Researcher: The target is a sulfurtransferase from Gammaproteobacteria: MVLQLDDSGYLNDLEDWDEGTAYQLAQLESIQLTEEHWELIELARLYYVEFDHAPAMRPLVKWVKQIAGPKKGNSIYLHKLFPVSPAKQLARISGLPKPTKCL

The starting binder is a nanobody, numbered sequentially rather than by an antibody scheme: EVQLLESGGGEVQPGGSLRLSCAASGFTIEGYRSGWYRQAPGKQREWVSTITSGMSTDYAESVKGRFTISRDNAKNTLYLQMSSLRAEDTAVYYCATPFRSDPIDYAYPSLYWGQGTLVTVKP

Folding the sequences together gives this model.
Amino acid sequence: MVLQLDDSGYLNDLEDWDEGTAYQLAQLESIQLTEEHWELIELARLYYVEFDHAPAMRPLVKWVKQIAGPKKGNSIYLHKLFPVSPAKQLARISGLPKPTKCL
Amino acid sequence: EVQLLESGGGEVQPGGSLRLSCAASGFTIEGYRSGWYRQAPGKQREWVSTITSGMSTDYAESVKGRFTISRDNAKNTLYLQMSSLRAEDTAVYYCATPFRSDPIDYAYPSLYWGQGTLVTVKP
């Protein structure tokens, strides 16, 4: 599938996202998806279903902590998996819009 | 129809034990990460424990060494074995699992919660 991205690397049509698209997007970020990455992708998409926007860093940390515990809901763990900019990288790979800090 | 049904709550003396159960129907719980959560009166719901599809476990510091999460795949049931119970463990306990319409399709996840089961540890 040919990726259609905006100027900031976000998928133009969010409804076209699937597991295969996630691998292509991760490859652009030089990230090899593991089970730990897929857990965060799921949590980010759950957040989007609940709140109708992608989480910025602080809401993302809180969300992951609430659902998966403090060993995963922290900045160090998120940067381990998404080293450049966790909230933005996760949103791009998860097929979500650019994160916002407003709820 | 996806359903999680908690049971096993009740009153117990300090130092006592209870085993909570969370029976899943409408999906196979083995394929999913699952967890226990609790909410004490006047407090926010807090994470207690997680078990992964691969049987790795993790616990909140406040319960580590006292609580054991487990899953019986044949019974499609999640458990929380609680021991050395304390008054601060009094709460409504919930199980929760992310659910996908297809276990390999992450596009439309849902977080499903049980109804809760009350655990009261007497002062």
């Amino acid at each position: 599938m040919v990726l259609q991205l905006d100027d900031s690397g976000y998928l133009n049509d969010l409804e076209d996202w699937d597991e295969g698209t996630a691998y292509q997007l991760a490859q652009l970020e030089s990230i090899q998806l593991t089970e730990e990455h897929w857990e965060l992708i799921e949590l980010a998409r759950l957040y989007y279903v609940e709140f109708d926007h992608a989480p910025a860093m602080r809401p993302l940390v809180k969300w992951v902590k609430q659902i998966a515990g403090p060993k995963k809901g922290n900045s160090i763990y998120l940067h381990k998996l998404f080293p450049v900019s966790p909230a933005k990288q996760l949103a791009r790979i998860s097929g979500l819009p650019k994160p916002t800090k407003c709820l | 129809e996806v359903q999680l049904l908690e049971s096993g709550g009740g009153e117990v003396q300090p130092g006592g034990s209870l085993r909570l159960s969370c029976a899943a129907s409408g999906f196979t719980i083995e394929g999913y990460r699952s967890g226990w959560y609790r909410q004490a009166p006047g407090k926010q719901r807090e994470w207690v424990s997680t078990i992964t599809s691969g049987m790795s476990t993790d616990y909140a510091e406040s319960v580590k060494g006292r609580f054991t999460i487990s899953r019986d795949n044949a019974k499609n049931t999640l458990y929380l074995q609680m021991s050395s119970l304390r008054a601060e463990d009094t709460a409504v306990y919930y199980c929760a699992t992310p659910f996908r319409s297809d276990p390999i399709d992450y596009a439309y996840p849902s977080l499903y919660w049980g109804q809760g089961t009350l655990v009261t540890v007497k002062p």

Where does it sit?

Modeller: On a mostly helical surface, where target W38, L46 and I67 lie among charged E39, E42 and R45, with loops supplying W17 and K71. All structures and binding effects here are computed, not measured.

Researcher: The first trial mutates the binder's CDR3 with R100Y/Y106L. R100 forms a salt bridge with target E42; Y106 rests against target W17, W38 and E42, with a backbone hydrogen bond to R45. True or false: the variant is predicted to outperform the start.

Modeller: False, it is expected to underperform. No reliable pose emerges. Losing either the charge or the ring at 106 could be responsible.

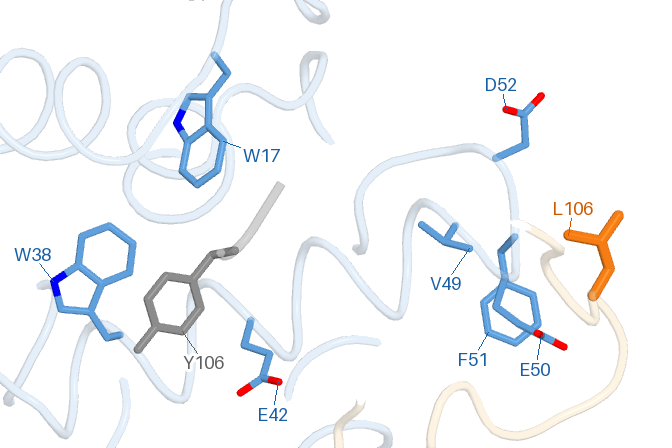
Y106L is overlaid on the starting pose, old side chain gray and new orange, with target residues including W17, W38 and E42 in blue. Throughout, dashed lines are the polar contacts of just the one model drawn; the discussion ignores those that don't recur across predictions.

Researcher: Binder D102, in CDR3, has no stable target contact. Does D102S hurt or help predicted binding?

Modeller: It hurts. The placement becomes uncertain, and the contacts don't explain why.

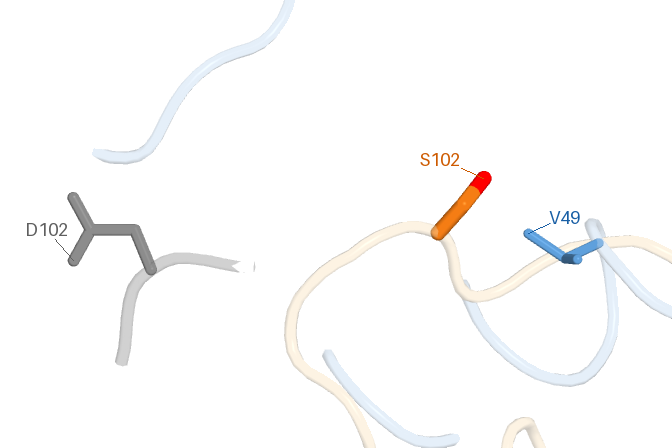
D102S is overlaid on the starting pose near target V49.

Researcher: Binder G35 makes no lasting contact, while P109 lies against target R45 and L46. How does G35S/P109V alter recognition?

Modeller: Predicted recognition worsens, with no dependable pose. Valine may loosen a loop that proline restrains, or serine may crowd its neighbours.

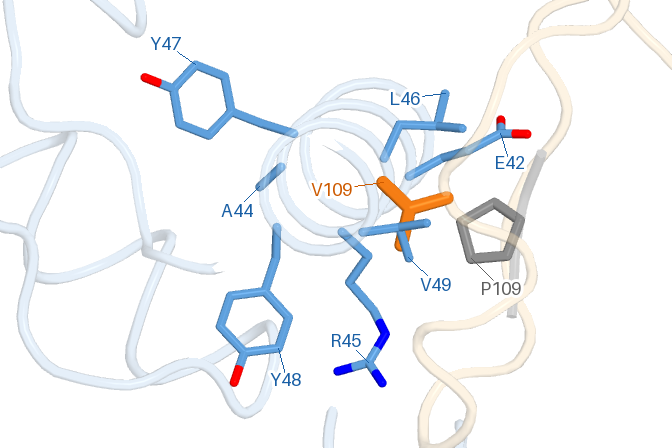
P109V is overlaid beside target E42, R45 and L46.

Researcher: Binder A107 touches target W17 and makes a backbone hydrogen bond to target R45. Does A107W improve complementarity?

Modeller: No, modelled binding worsens. The variant can't be placed reliably; perhaps tryptophan is too bulky where the backbone approaches so closely.

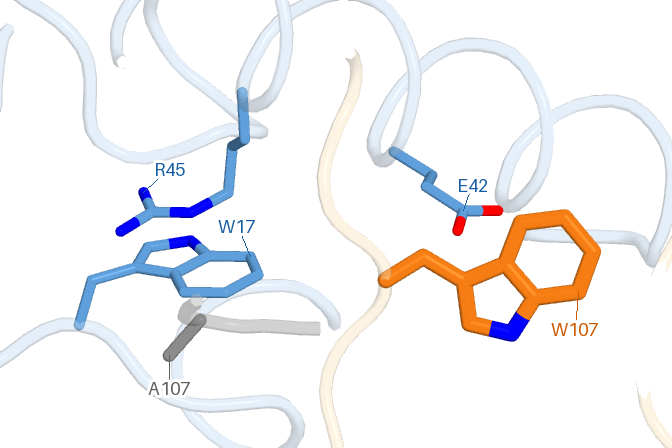
A107W is overlaid near target W17, E42 and R45.

Researcher: Y106D/L111N replaces the binder's ring against target W17, W38 and E42, and its leucine against target L46. Would I regret ordering it?

Modeller: Probably; predicted binding gets worse, so the start remains the incumbent. The pose is unresolved, but both mutations plausibly sacrifice hydrophobic packing, and aspartate could repel target E42.

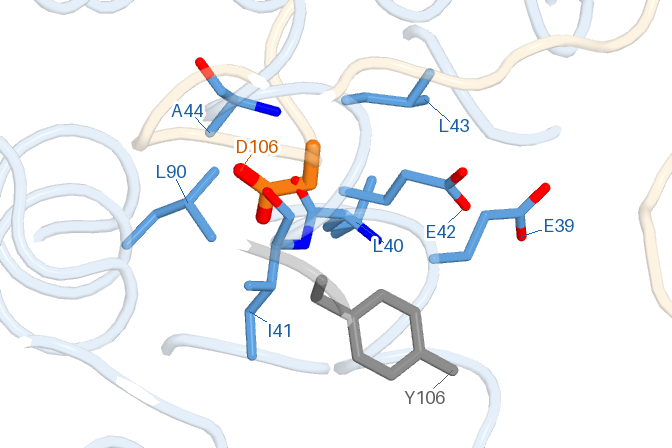
Y106D is overlaid with target E39, E42 and L43.

Researcher: Binder R33, in CDR1, packs against target E39 and forms a salt bridge with it; I104 grazes target E19. True or false: R33N/I104G would outperform the incumbent.

Modeller: True, by a large predicted margin, and it becomes the incumbent. N33 only brushes target E39, and G104 still grazes target E19, so contacts don't explain the gain. Glycine might allow a better loop shape, but neither mutation can be credited alone.

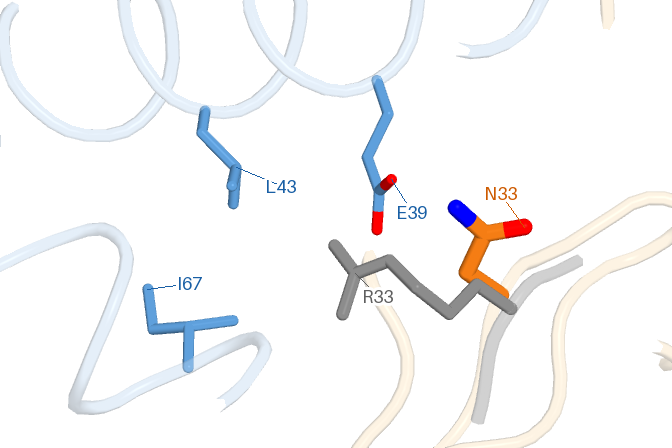
R33N is shown with target E39, L43 and I67.

Researcher: Binder T50, in CDR2, skims target I67 and A68, and P109 meets target R45 and L46. Say whether T50I/P109S hurts or helps.

Modeller: It hurts predicted binding badly, leaving no trustworthy pose. Serine may lack proline's packing and rigidity, though isoleucine could contribute too.

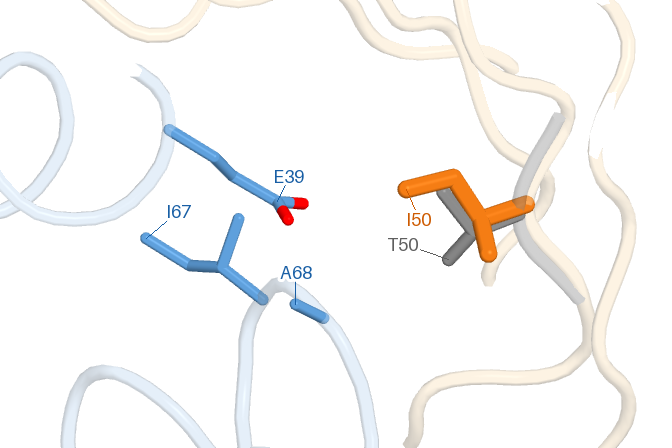
T50I is overlaid on the incumbent's pose near target E39, I67 and A68.

Researcher: Binder P98 sits against target E42 and L46, while R100 pairs with that same glutamate. How does P98N/R100N alter recognition?

Modeller: Computed recognition worsens sharply. New contacts are uncertain, but asparagine supplies neither a nonpolar surface nor a positive charge, and either loss could matter.

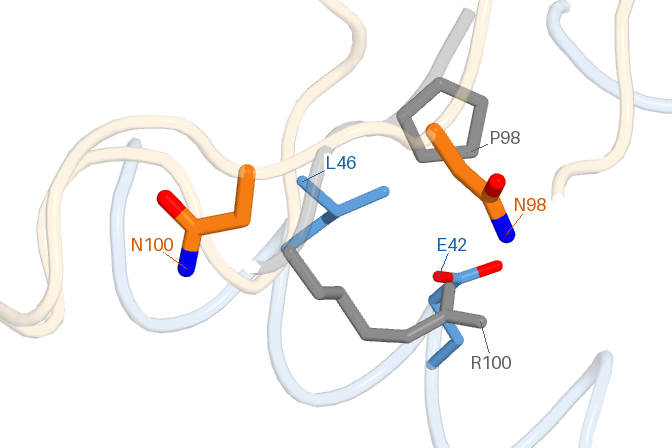
P98N/R100N is overlaid beside target E42 and L46.

Researcher: Binder N33 only just reaches target E39. Does N33T improve complementarity?

Modeller: No, predicted binding is far worse. T33 holds no steady contact. Losing so faint a touch hardly explains that; threonine's branching may disturb the local conformation.

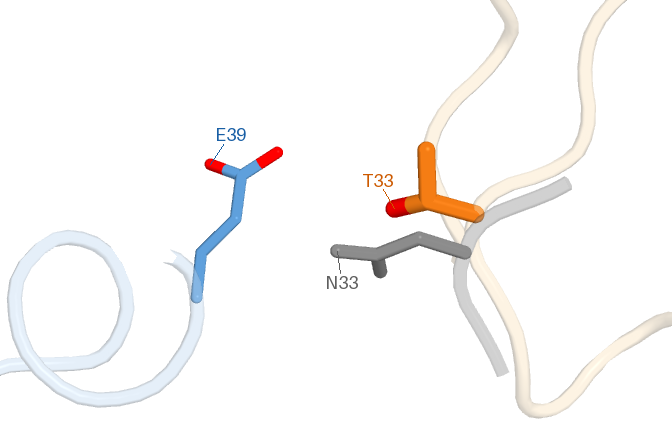
N33T is shown with target E39.

Researcher: R100S/Y106W changes the binder's bridge to target E42 and its ring against target W17, W38 and E42. Would I regret ordering that?

Modeller: Probably; expected binding falls steeply, with no settled pose. The salt bridge may be missed, or the larger ring may not fit.

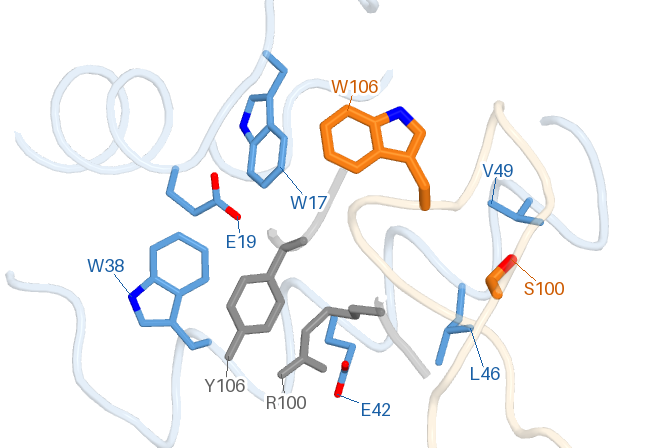
R100S/Y106W is overlaid near target W17, E19, W38 and E42.

Researcher: Binder T52 lightly touches target K72, and P109 lies on target R45 and L46. True or false: T52D/P109M would beat the incumbent.

Modeller: False, it is predicted to fall far behind, without a reliable placement. Flexible methionine may substitute poorly for proline, although the aspartate's effect can't be separated.

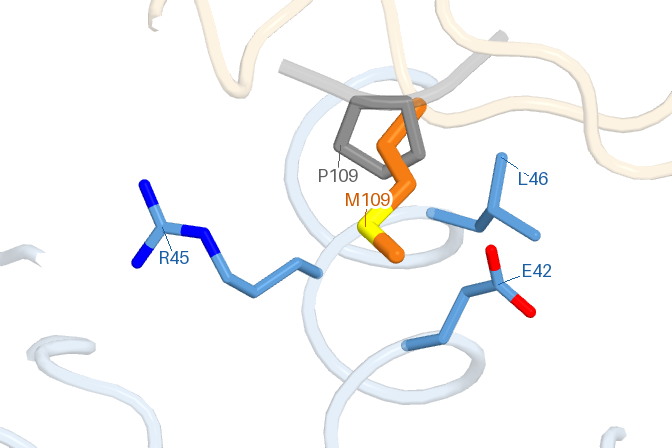
P109M is overlaid beside target E42, R45 and L46.

Researcher: Binder D105 has no consistent target partner. Does D105V hurt or help?

Modeller: It greatly hurts modelled binding. V105 finds no partner either, though binder Y108 now leans on target Y48 and V49. That suggests a shift in the loop or pose, and added contacts needn't mean a better fit.

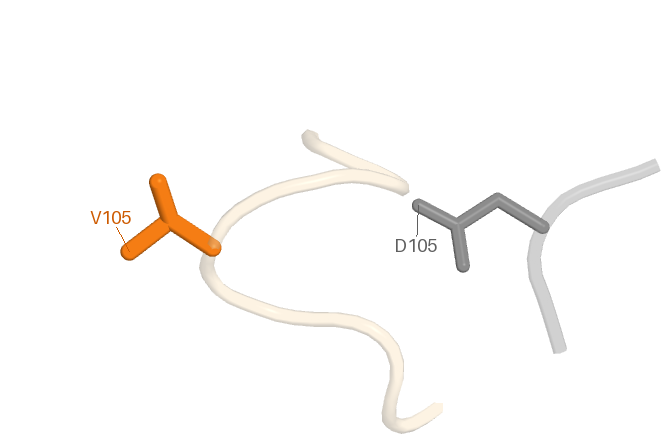
D105V is shown with the incumbent laid onto the variant's pose and no target residue close enough to draw.

Researcher: Binder P109 contacts target R45 and L46, while L111 now just skims target L46 and I67. How does P109V/L111E alter recognition?

Modeller: Predicted recognition becomes much worse, and the pose is uncertain. A carboxylate probably suits that hydrophobic patch poorly, and losing proline may add to the cost.

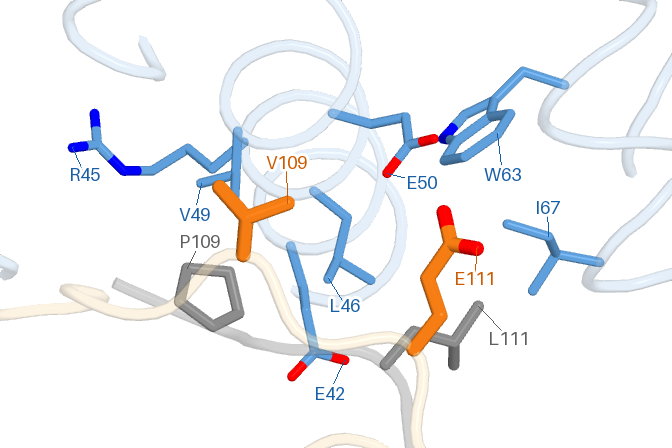
P109V/L111E is overlaid near target R45, L46, E50 and I67.

Researcher: Binder D58 lies against target K71 in a salt bridge, and G104 grazes target E19. Does D58K/G104A improve complementarity?

Modeller: No, computed binding drops heavily, with no convincing pose. Lysine would probably repel target K71, and alanine might restrict the loop.

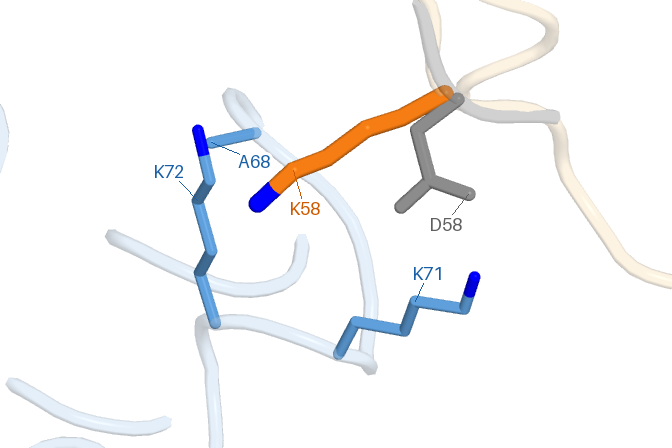
D58K is overlaid near target A68, K71 and K72.

Researcher: P98I replaces the binder's proline against target E42 and L46. Would I regret ordering it?

Modeller: No, it improves predicted binding and becomes the incumbent. I98 keeps both contacts, and binder L111 now settles against target L46. A larger nonpolar side chain plausibly fills this patch better, consistent with polar asparagine faring poorly in its paired trial.

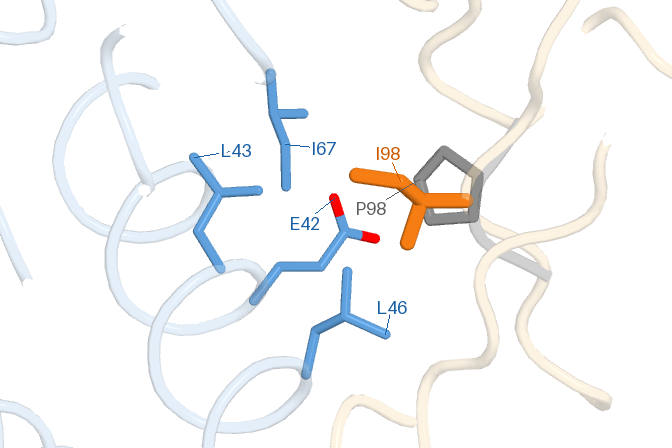
P98I is shown with target E42, L43, L46 and I67.

Researcher: Neither F99 nor D102 in the binder steadily touches the target. True or false: F99V/D102S would outperform the incumbent.

Modeller: True, it is predicted to bind better, and both mutations carry forward. Neither new residue gains a stable contact, so the effect may be indirect. D102S alone hurt the start; either F99V outweighs it or the changed surroundings alter its effect.

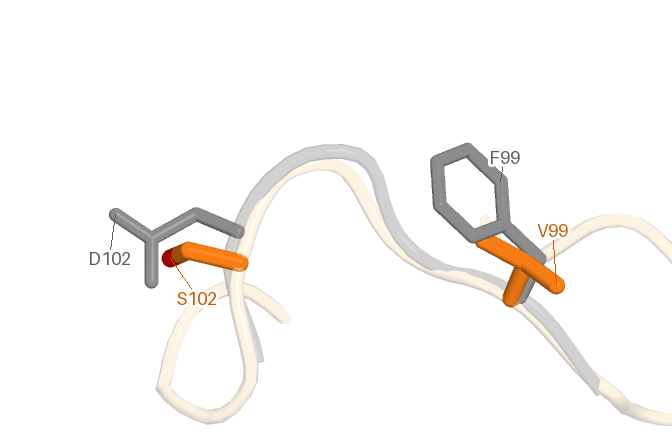
F99V/D102S is shown with no target residue close enough to draw.

Researcher: Binder T50 skims target I67 and A68, and S110 brushes target L46. Say whether T50V/S110R hurts or helps.

Modeller: Neither; predicted binding is about the same, so the incumbent stays. V50 and R110 keep those glancing contacts, perhaps too peripheral to matter much.

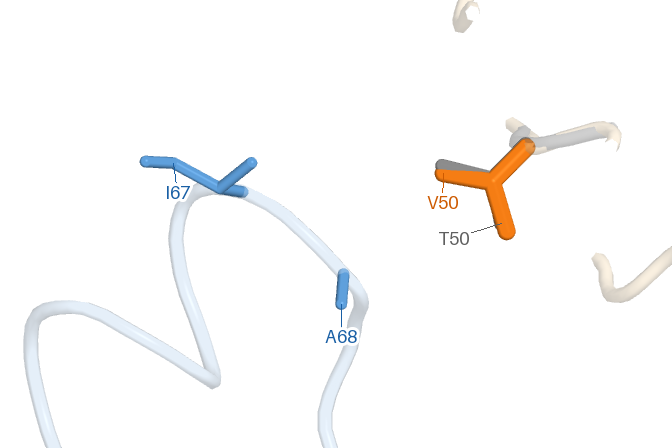
T50V is shown with target I67 and A68.

Researcher: Which design is best overall?

Modeller: The one carrying R33N/P98I/F99V/D102S/I104G. It has a confidently modelled interface and is predicted to bind far better than the start: EVQLLESGGGEVQPGGSLRLSCAASGFTIEGYNSGWYRQAPGKQREWVSTITSGMSTDYAESVKGRFTISRDNAKNTLYLQMSSLRAEDTAVYYCATIVRSSPGDYAYPSLYWGQGTLVTVKP

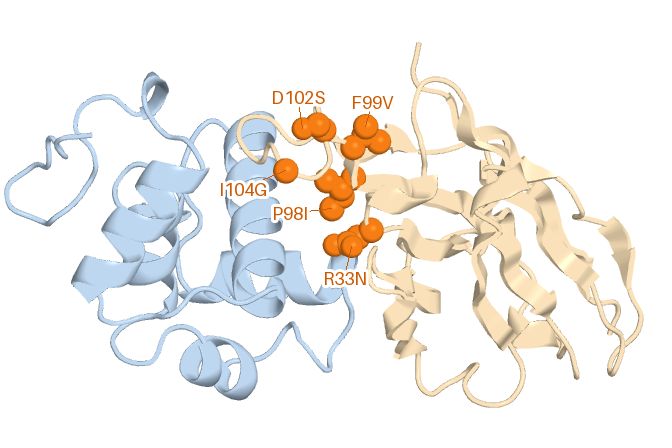
The final complex shows the target in pale blue, the binder in pale orange and the mutated side chains as orange spheres.

Researcher: What does this target want from a binder?

Modeller: The predictions favor nonpolar CDR3 side chains around target L46, supplied by I98, P109 and L111, and a positive R100 opposite target E42. Binder Y106 lays an aromatic side chain against target W17, E19, W38 and E42, and both it and a small A107 make backbone hydrogen bonds to target R45.

Outside CDR3, acidic D58 pairs with target K71. Two framework aromatics, never varied here, complete the interface: Y37 meets target I67 and hydrogen-bonds to its backbone, while W47 covers target A68, G69 and P70.

The predictions also favor keeping binder N33, G104 and D105 despite their sparse contacts. They disfavor tryptophan at 107, threonine at 33 and valine at 105. Replacing binder D58, R100, G104, Y106, P109 or L111 looks risky too, though that evidence comes only from paired mutations.